# Tuning a nanobody against a RelE/ParE family toxin

Target, a type II toxin-antitoxin system RelE/ParE family toxin from Phaeodactylibacter: MVKKYKVRITPKARQDLSQIVQYLRRSESNTVATNVKRGIMEAIGRLETYPESHEAFKEISTEQVVFRRMLKWEYKIVYTVDKEELVVLVVKIYHSHQRQEEIIDELKS

Starting nanobody: DVQLQASGGGSVQAGGSLRLSCVASQNILSLFTLGWYRQVPGSQRERVALIFGDTTQYAGSVEGRFTISRDNAKNSIYLQMNNLKPEDSAVYYCRAGHSNSYWGQGTQVTVSS

Modelled complex:
Amino acid sequence: MVKKYKVRITPKARQDLSQIVQYLRRSESNTVATNVKRGIMEAIGRLETYPESHEAFKEISTEQVVFRRMLKWEYKIVYTVDKEELVVLVVKIYHSHQRQEEIIDELKS
Amino acid sequence: DVQLQASGGGSVQAGGSLRLSCVASQNILSLFTLGWYRQVPGSQRERVALIFGDTTQYAGSVEGRFTISRDNAKNSIYLQMNNLKPEDSAVYYCRAGHSNSYWGQGTQVTVSS
């Protein structure tokens, strides 16, 4: 039987998504913003199953905290997996062109 | 390494209250599943309460009586235990977890009739 994870988005990642949507409404259209939000949320929902099938984010992972990252279009979604309690926490959502070092610094703070 | 220091246990009569605290050595609580578990000798450790993101969950036997909370600024998680029953007597452990689990050392709660 495939294990089903409880997937939750942290307040900080929810703020990340809101900022992306606002930017797209201003820079593209309300239709593009709605479609991108839906696609990101659908990708996050897929983490209910096989959340460990995606890339480990080795650049920021330590012995204490293992981050994973998946790609949806130009967006990267960073999350952690608790295999014991079957929980996935989405902790950061960012555009691929954002500076990775800043993302790493935010996650370490 | 992540270290968790549990405290707040003790002896109390049935109907009483206790507040357990668990302090983490690093500012990481927002990234983890956090919880309280309890164990009676000879039995498996059982989940009591979880907090992850904005979601809390409780074992049915403690729902309505226990409240888990978190203070990220103090790197702490808490368990407020009200209306304690003798069945609640156990060693209580806090946990911060993902791929690795970090456990506190335990704090004894004893509820007398």

The site combined a target loop, Glu63 to Phe67, with strands carrying Lys6, Arg8, Val87 and Val91, and an acidic patch of Asp82, Glu84 and Glu85. The binder's CDR1 lay against hydrophobic and acidic residues, CDR2 covered the basic strand, and CDR3 spanned the loop and acidic patch. Numbering is sequential along each chain, not by an antibody scheme.

All structures and binding changes were computed, not measured. Each step made swaps in the template, the best binder so far.

## 1. Asn27Ile/Arg95Tyr/His98Lys

In the Asn27Ile/Arg95Tyr/His98Lys variant, predicted recognition of the target was far poorer than in the template. No reliable pose emerged. Arg95 had formed salt bridges with target Asp82 and Glu84, so losing its charge was a plausible cause, though the swaps were not separated.

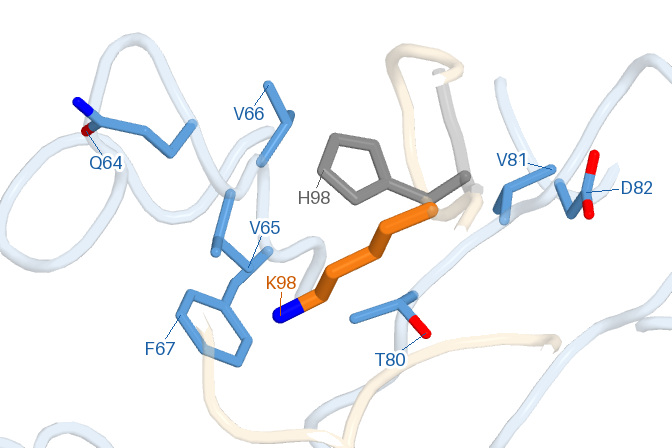
His98Lys near target Gln64, Val65 and Val66, with the old side chain gray, the new one orange and target residues blue. These views use one predicted model apiece and draw its polar contacts as dashes; the text counts only contacts that most of the models share.

## 2. Arg95Asn/Ser101Pro

With Arg95Asn/Ser101Pro, modelled binding got far worse. The binder could not be placed with confidence. Both original residues had engaged target Glu84, and neither replacement seemed suited to it: asparagine lacks arginine's charge, and proline lacks serine's hydrogen-bonding groups.

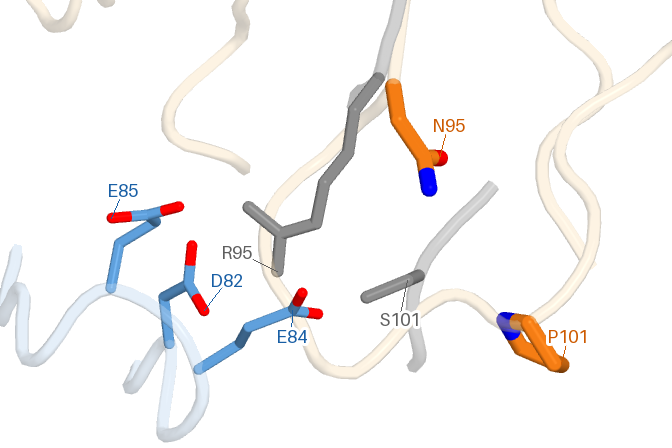
Arg95Asn/Ser101Pro laid onto the template's pose, beside target Asp82, Glu84 and Glu85.

## 3. Asn27Thr/Phe52Arg

The binder bearing Asn27Thr/Phe52Arg was predicted to stick far worse than the template. Its placement was uncertain. Asn27 had only grazed the target, whereas Phe52 had rested on target Lys6, Arg8 and Val87, where an arginine might have met charge repulsion.

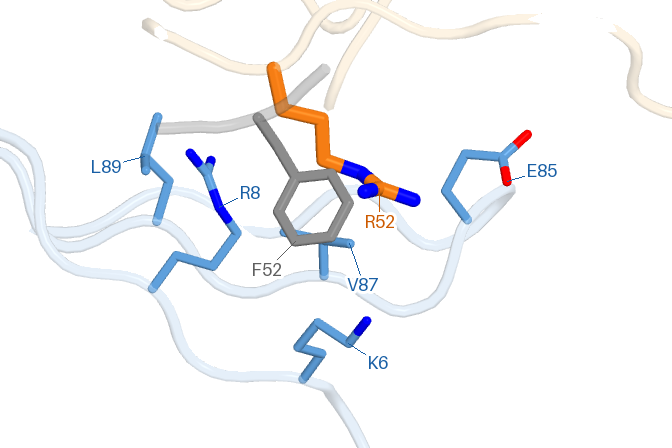
Phe52Arg beside target Lys6, Arg8 and Val87.

## 4. Phe32Met/His98Arg

In the Phe32Met/His98Arg variant, computed recognition was far poorer than in the template. Both original rings had leaned on target Val65, and flexible chains, one charged, may have suited that hydrophobic spot badly. There was no dependable pose to check this against.

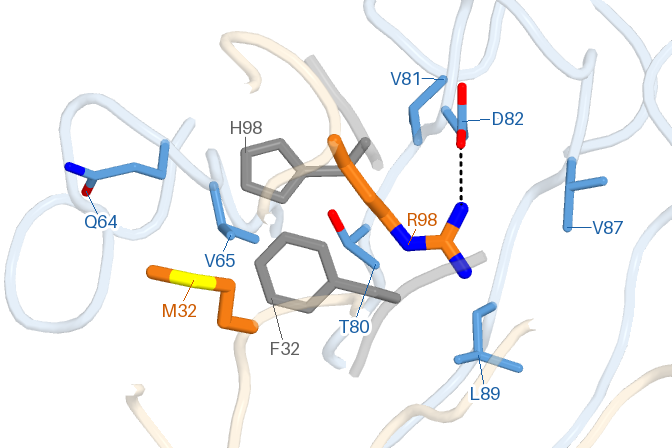
Phe32Met/His98Arg near target Gln64, Val65 and Thr80.

## 5. Phe32Leu/Thr55Glu

When it came to Phe32Leu/Thr55Glu, predicted binding stayed about where it was, and the template was kept. Leu32 only brushed target Val65, where phenylalanine had packed, while Glu55 turned a hydrogen bond with target Arg8 into a salt bridge. Loss and gain may have cancelled.

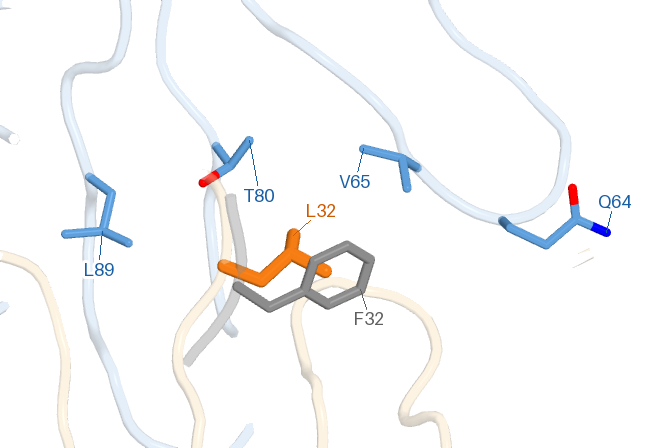
Phe32Leu beside target Val65, Thr80 and Leu89.

## 6. Gly97Lys/Ser99Thr

The binder bearing Gly97Lys/Ser99Thr was expected to hold far worse than the template. It found no convincing pose. Gly97 had sat by target Asp82, and Ser99 had bonded backbone to backbone with target Val81. Added bulk may have disturbed this close approach, despite lysine's complementary charge.

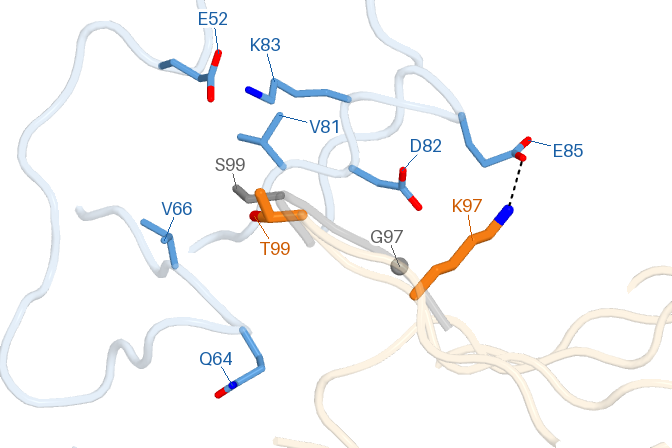
Gly97Lys/Ser99Thr near target Val66, Val81 and Asp82.

## 7. Gly97Ala/His98Gly

In the Gly97Ala/His98Gly variant, predicted recognition was about equal to that of the template, which stayed. Ala97 packed against target Asp82, and Gly98 exchanged histidine's contacts with target Gln64 to Val66 for a backbone hydrogen bond to that aspartate. The histidine therefore appeared replaceable.

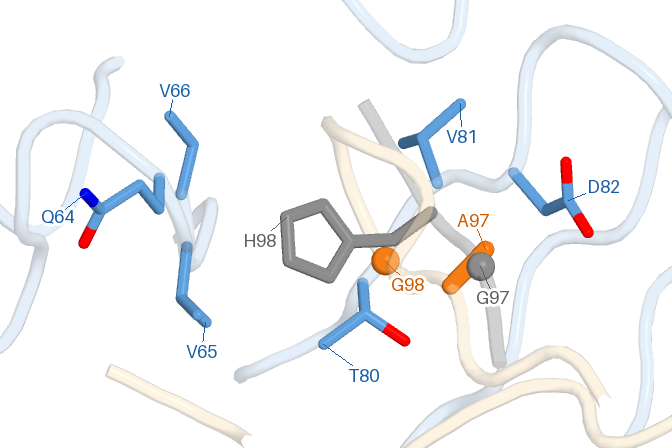
Gly97Ala/His98Gly near target Gln64, Val65 and Asp82.

## 8. Leu31Tyr/Tyr102Gln

With Leu31Tyr/Tyr102Gln, modelled binding got better, and this became the template. Tyr31 kept leucine's packing on target Phe67 and Val91 and its backbone bond to target Thr80. It also reached the target's C-terminal helix, resting on Leu107 and hydrogen-bonding to the backbone of Glu106 and Leu107. Gln102 lost tyrosine's hold on target Gln64, so the longer, hydroxyl-tipped residue at 31 offered a possible explanation, though neither swap was tested alone.

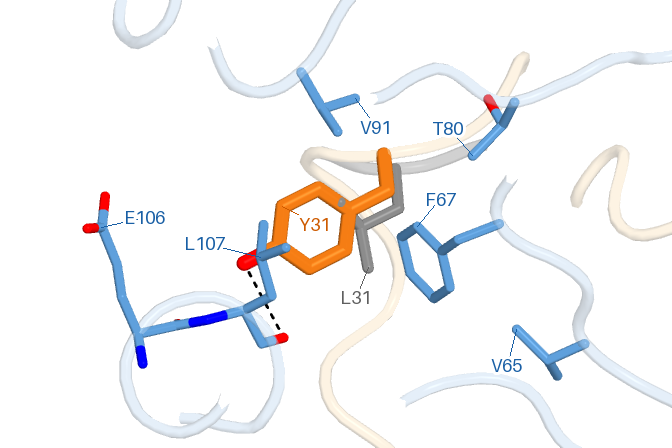
Leu31Tyr among target Phe67, Val91, Glu106 and Leu107.

## 9. Tyr31Ile/Gln102Tyr

The binder bearing Tyr31Ile/Gln102Tyr was predicted to stick worse than the template. Tyr102 recovered its contacts with target Gln64, and Ile31 still covered target Phe67 and Val91, but the links to the helix vanished. This suggested that hydrophobic packing was only part of Tyr31's contribution.

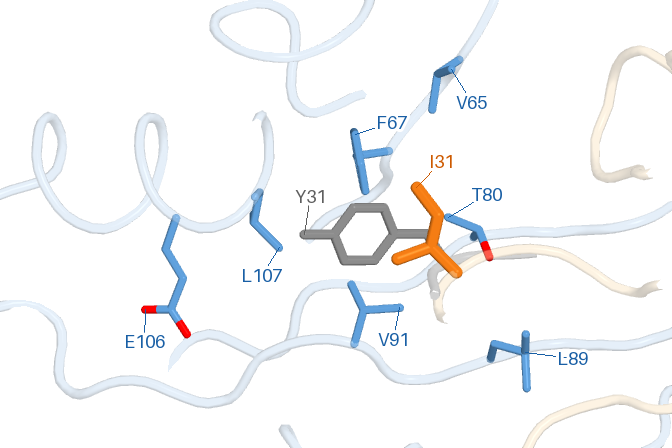
Tyr31Ile among target Phe67, Val91 and Leu107.

## 10. Tyr31Ser/Arg95Asn

In the Tyr31Ser/Arg95Asn variant, computed recognition was far poorer than in the template. No trustworthy pose was found. Serine was presumably too short to cover target Phe67, Val91 and Leu107, while asparagine again removed a positive charge facing the acidic patch.

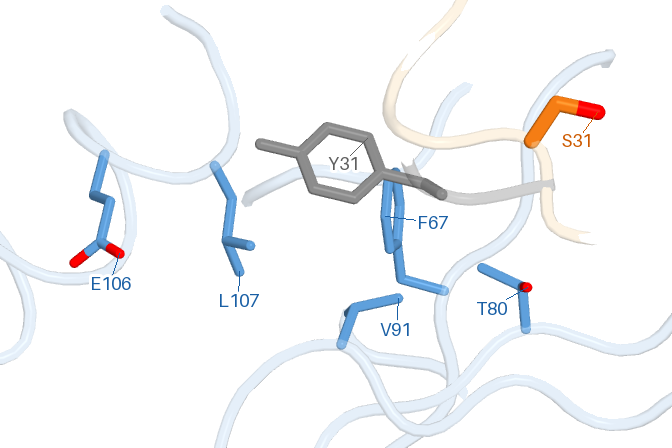
Tyr31Ser laid onto the template's pose, near target Phe67, Val91 and Leu107.

## 11. Leu50Ile/Phe52Trp

As for Leu50Ile/Phe52Trp, predicted binding got worse. Ile50 still touched target Glu85, and Trp52 kept target Lys6, Arg8 and Val87 but lost Leu89. The binder's Thr55 also lost its hydrogen bond to target Arg8. The altered shapes may have nudged CDR2, though the contacts changed little.

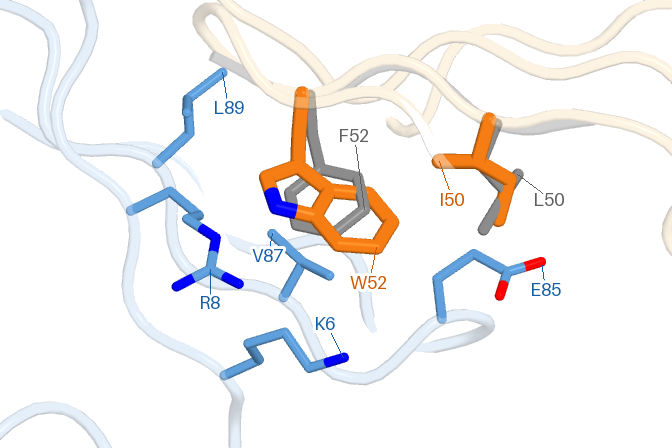
Leu50Ile/Phe52Trp beside target Lys6, Arg8, Glu85 and Val87.

## 12. Ser30Arg/Gln57Glu/His98Ser

The binder bearing Ser30Arg/Gln57Glu/His98Ser was predicted to stick better than the template, and replaced it. Ser30 and Gln57 had scarcely reached the target. Now Arg30 hydrogen-bonded to the backbone of target Ser109, and Glu57 formed a salt bridge with target Lys6. Ser98 traded packing on target Val65 for a bond to the backbone of target Gln64. Longer reach and matched charge probably helped, but the credit could not be divided.

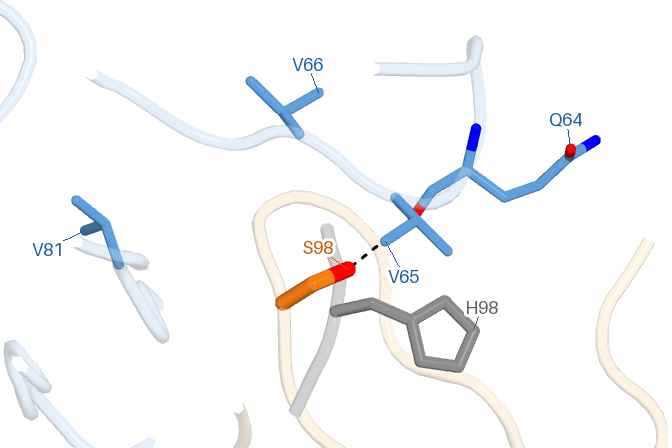
His98Ser beside target Gln64, Val65 and Val66.

## 13. Leu50Gln/Arg95His

In the Leu50Gln/Arg95His variant, modelled recognition was far poorer than in the template. The pose was unresolved. Histidine, shorter and mostly neutral, was unlikely to sustain arginine's salt bridges with target Asp82 and Glu84, and the leucine that had rested on target Glu85 was gone too.

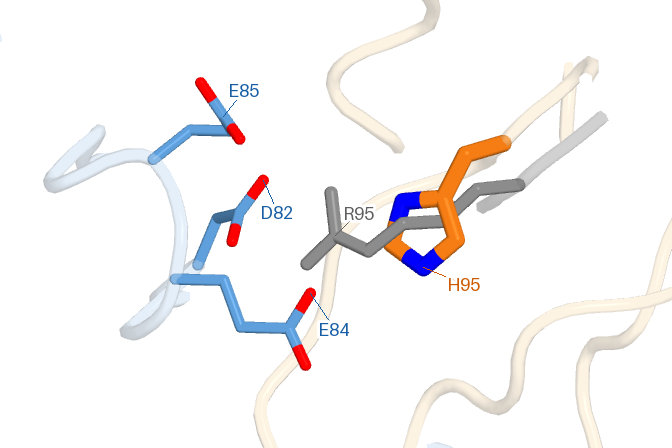
Arg95His facing target Asp82, Glu84 and Glu85.

## 14. Arg30Tyr/Thr33Ile

With Arg30Tyr/Thr33Ile, computed binding got far worse. Tyr30 lay on target Thr10 instead of bonding to Ser109. Ile33 stayed against target Asp82 but left Glu85 for Val87 and Leu89. Covering a carboxylate with a side chain lacking threonine's hydroxyl may have cost more than the new packing returned.

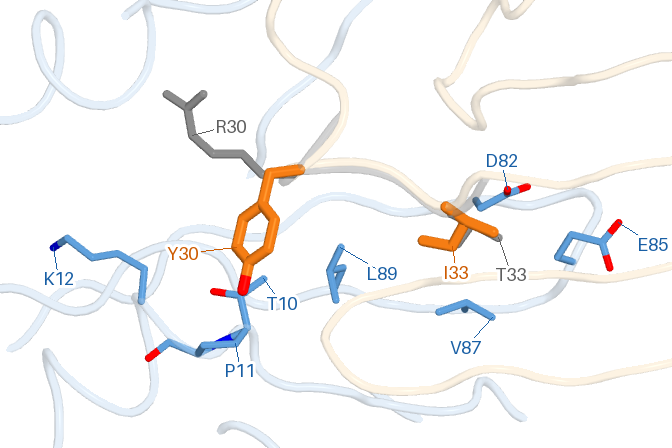
Arg30Tyr/Thr33Ile near target Thr10, Asp82, Val87 and Leu89.

## 15. Ser99Ala/Gln102Tyr

The binder bearing Ser99Ala/Gln102Tyr was expected to hold better than the template, and was carried forward. Ala99 preserved serine's packing on target Val66 and backbone bond with target Val81, so the hydroxyl seemed unnecessary. Tyr102 lay against target Gln64, as glutamine by then did, and added a hydrogen bond to the backbone of target Glu63. The binder's Val2, Ile28 and Tyr31 also gained packing on that loop, suggesting a snugger fit from the pair.

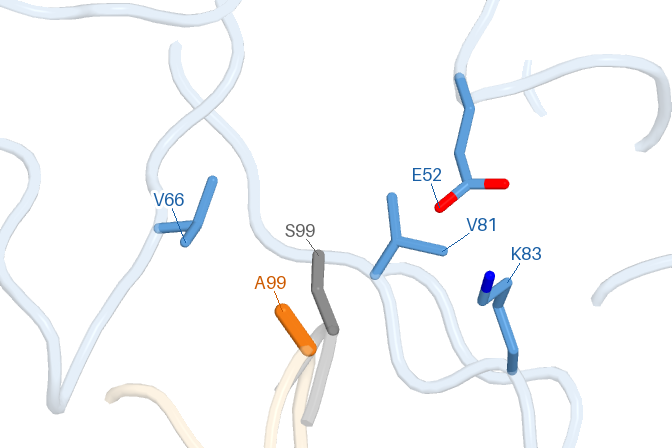
Ser99Ala beside target Val66 and Val81.

## 16. Arg30Tyr/Arg95Leu/Tyr102Gly

In the Arg30Tyr/Arg95Leu/Tyr102Gly variant, predicted recognition was far poorer than in the template. Leu95 and Gly102 made no lasting contact, giving up the salt bridges to the acidic patch and the hold on target Glu63 and Gln64. Tyr30 left target Ser109 for Thr10, Pro11 and Lys12, which apparently did not compensate.

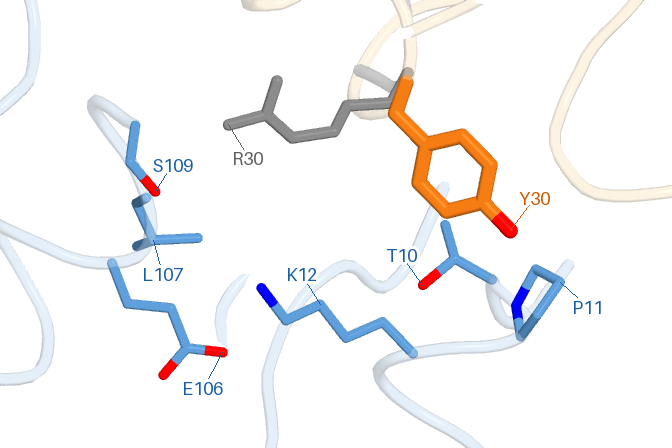
Arg30Tyr near target Thr10, Pro11, Lys12 and Ser109.

## 17. Arg30Lys/Phe52Leu/Ser98Thr

When it came to Arg30Lys/Phe52Leu/Ser98Thr, modelled binding got worse. Lys30 kept the bond to target Ser109, and Thr98 engaged target Gln64 and Thr80, which serine by then only skimmed. However, Leu52 no longer reached target Lys6, and the binder's Ile28 and Tyr31 slipped off target Val65. The lost packing may have outweighed the gains.

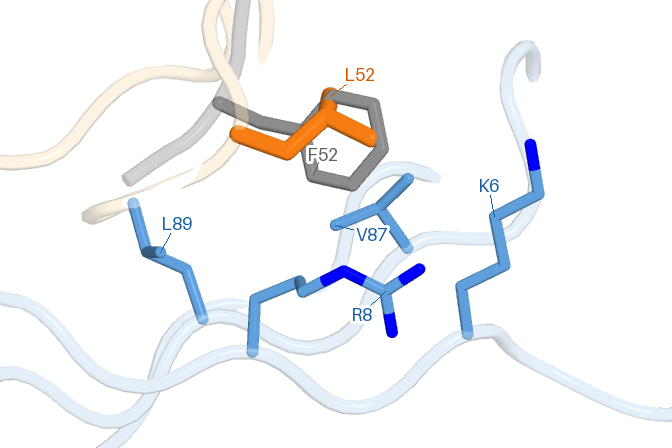
Phe52Leu beside target Lys6, Arg8 and Val87.

## The best design and its lessons

The best design came from step 15 and carried Ser30Arg/Leu31Tyr/Gln57Glu/His98Ser/Ser99Ala, with position 102 back at tyrosine. Its predicted binding was far better than the starting nanobody's, and its interface was modelled with confidence.

Final sequence: DVQLQASGGGSVQAGGSLRLSCVASQNILRYFTLGWYRQVPGSQRERVALIFGDTTEYAGSVEGRFTISRDNAKNSIYLQMNNLKPEDSAVYYCRAGSANSYWGQGTQVTVSS

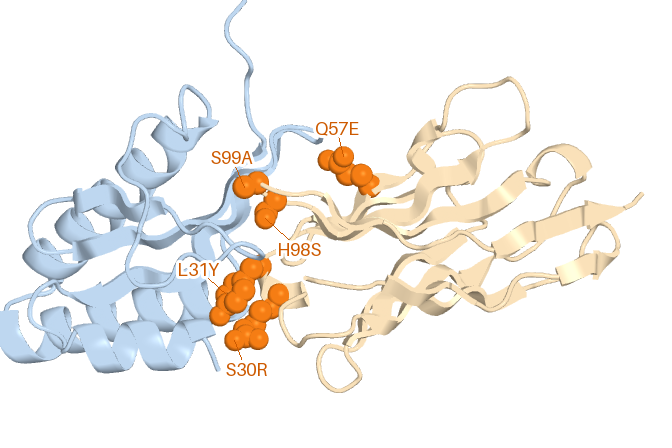
The whole final complex, with the target pale blue, the binder pale orange and side chains that differ from the start as orange spheres.

The predictions favored a binder that matched the target's charges: Arg95 against target Asp82 and Glu84, framework Arg47 against target Glu85, and Glu57 against target Lys6. Hydroxyls on the binder's Thr33, Tyr37 and Ser101 supplied further bonds to the acidic patch.

They also favored aromatic rings of the right reach: Tyr31 stretching from target Phe67 and Val91 to the helix, Phe52 over the basic strand, and Tyr102 against target Gln64. Arg30 suited the target's C-terminus, and small residues suited binder positions 97 to 99, where the backbones came close.

Since swaps always came in groups, the warnings remained inferences. The predictions disfavored every variant that replaced Arg95 or Phe52, removed Tyr31, put tyrosine at 30 or isoleucine at 33, or placed a long, positively charged side chain at 97 or 98.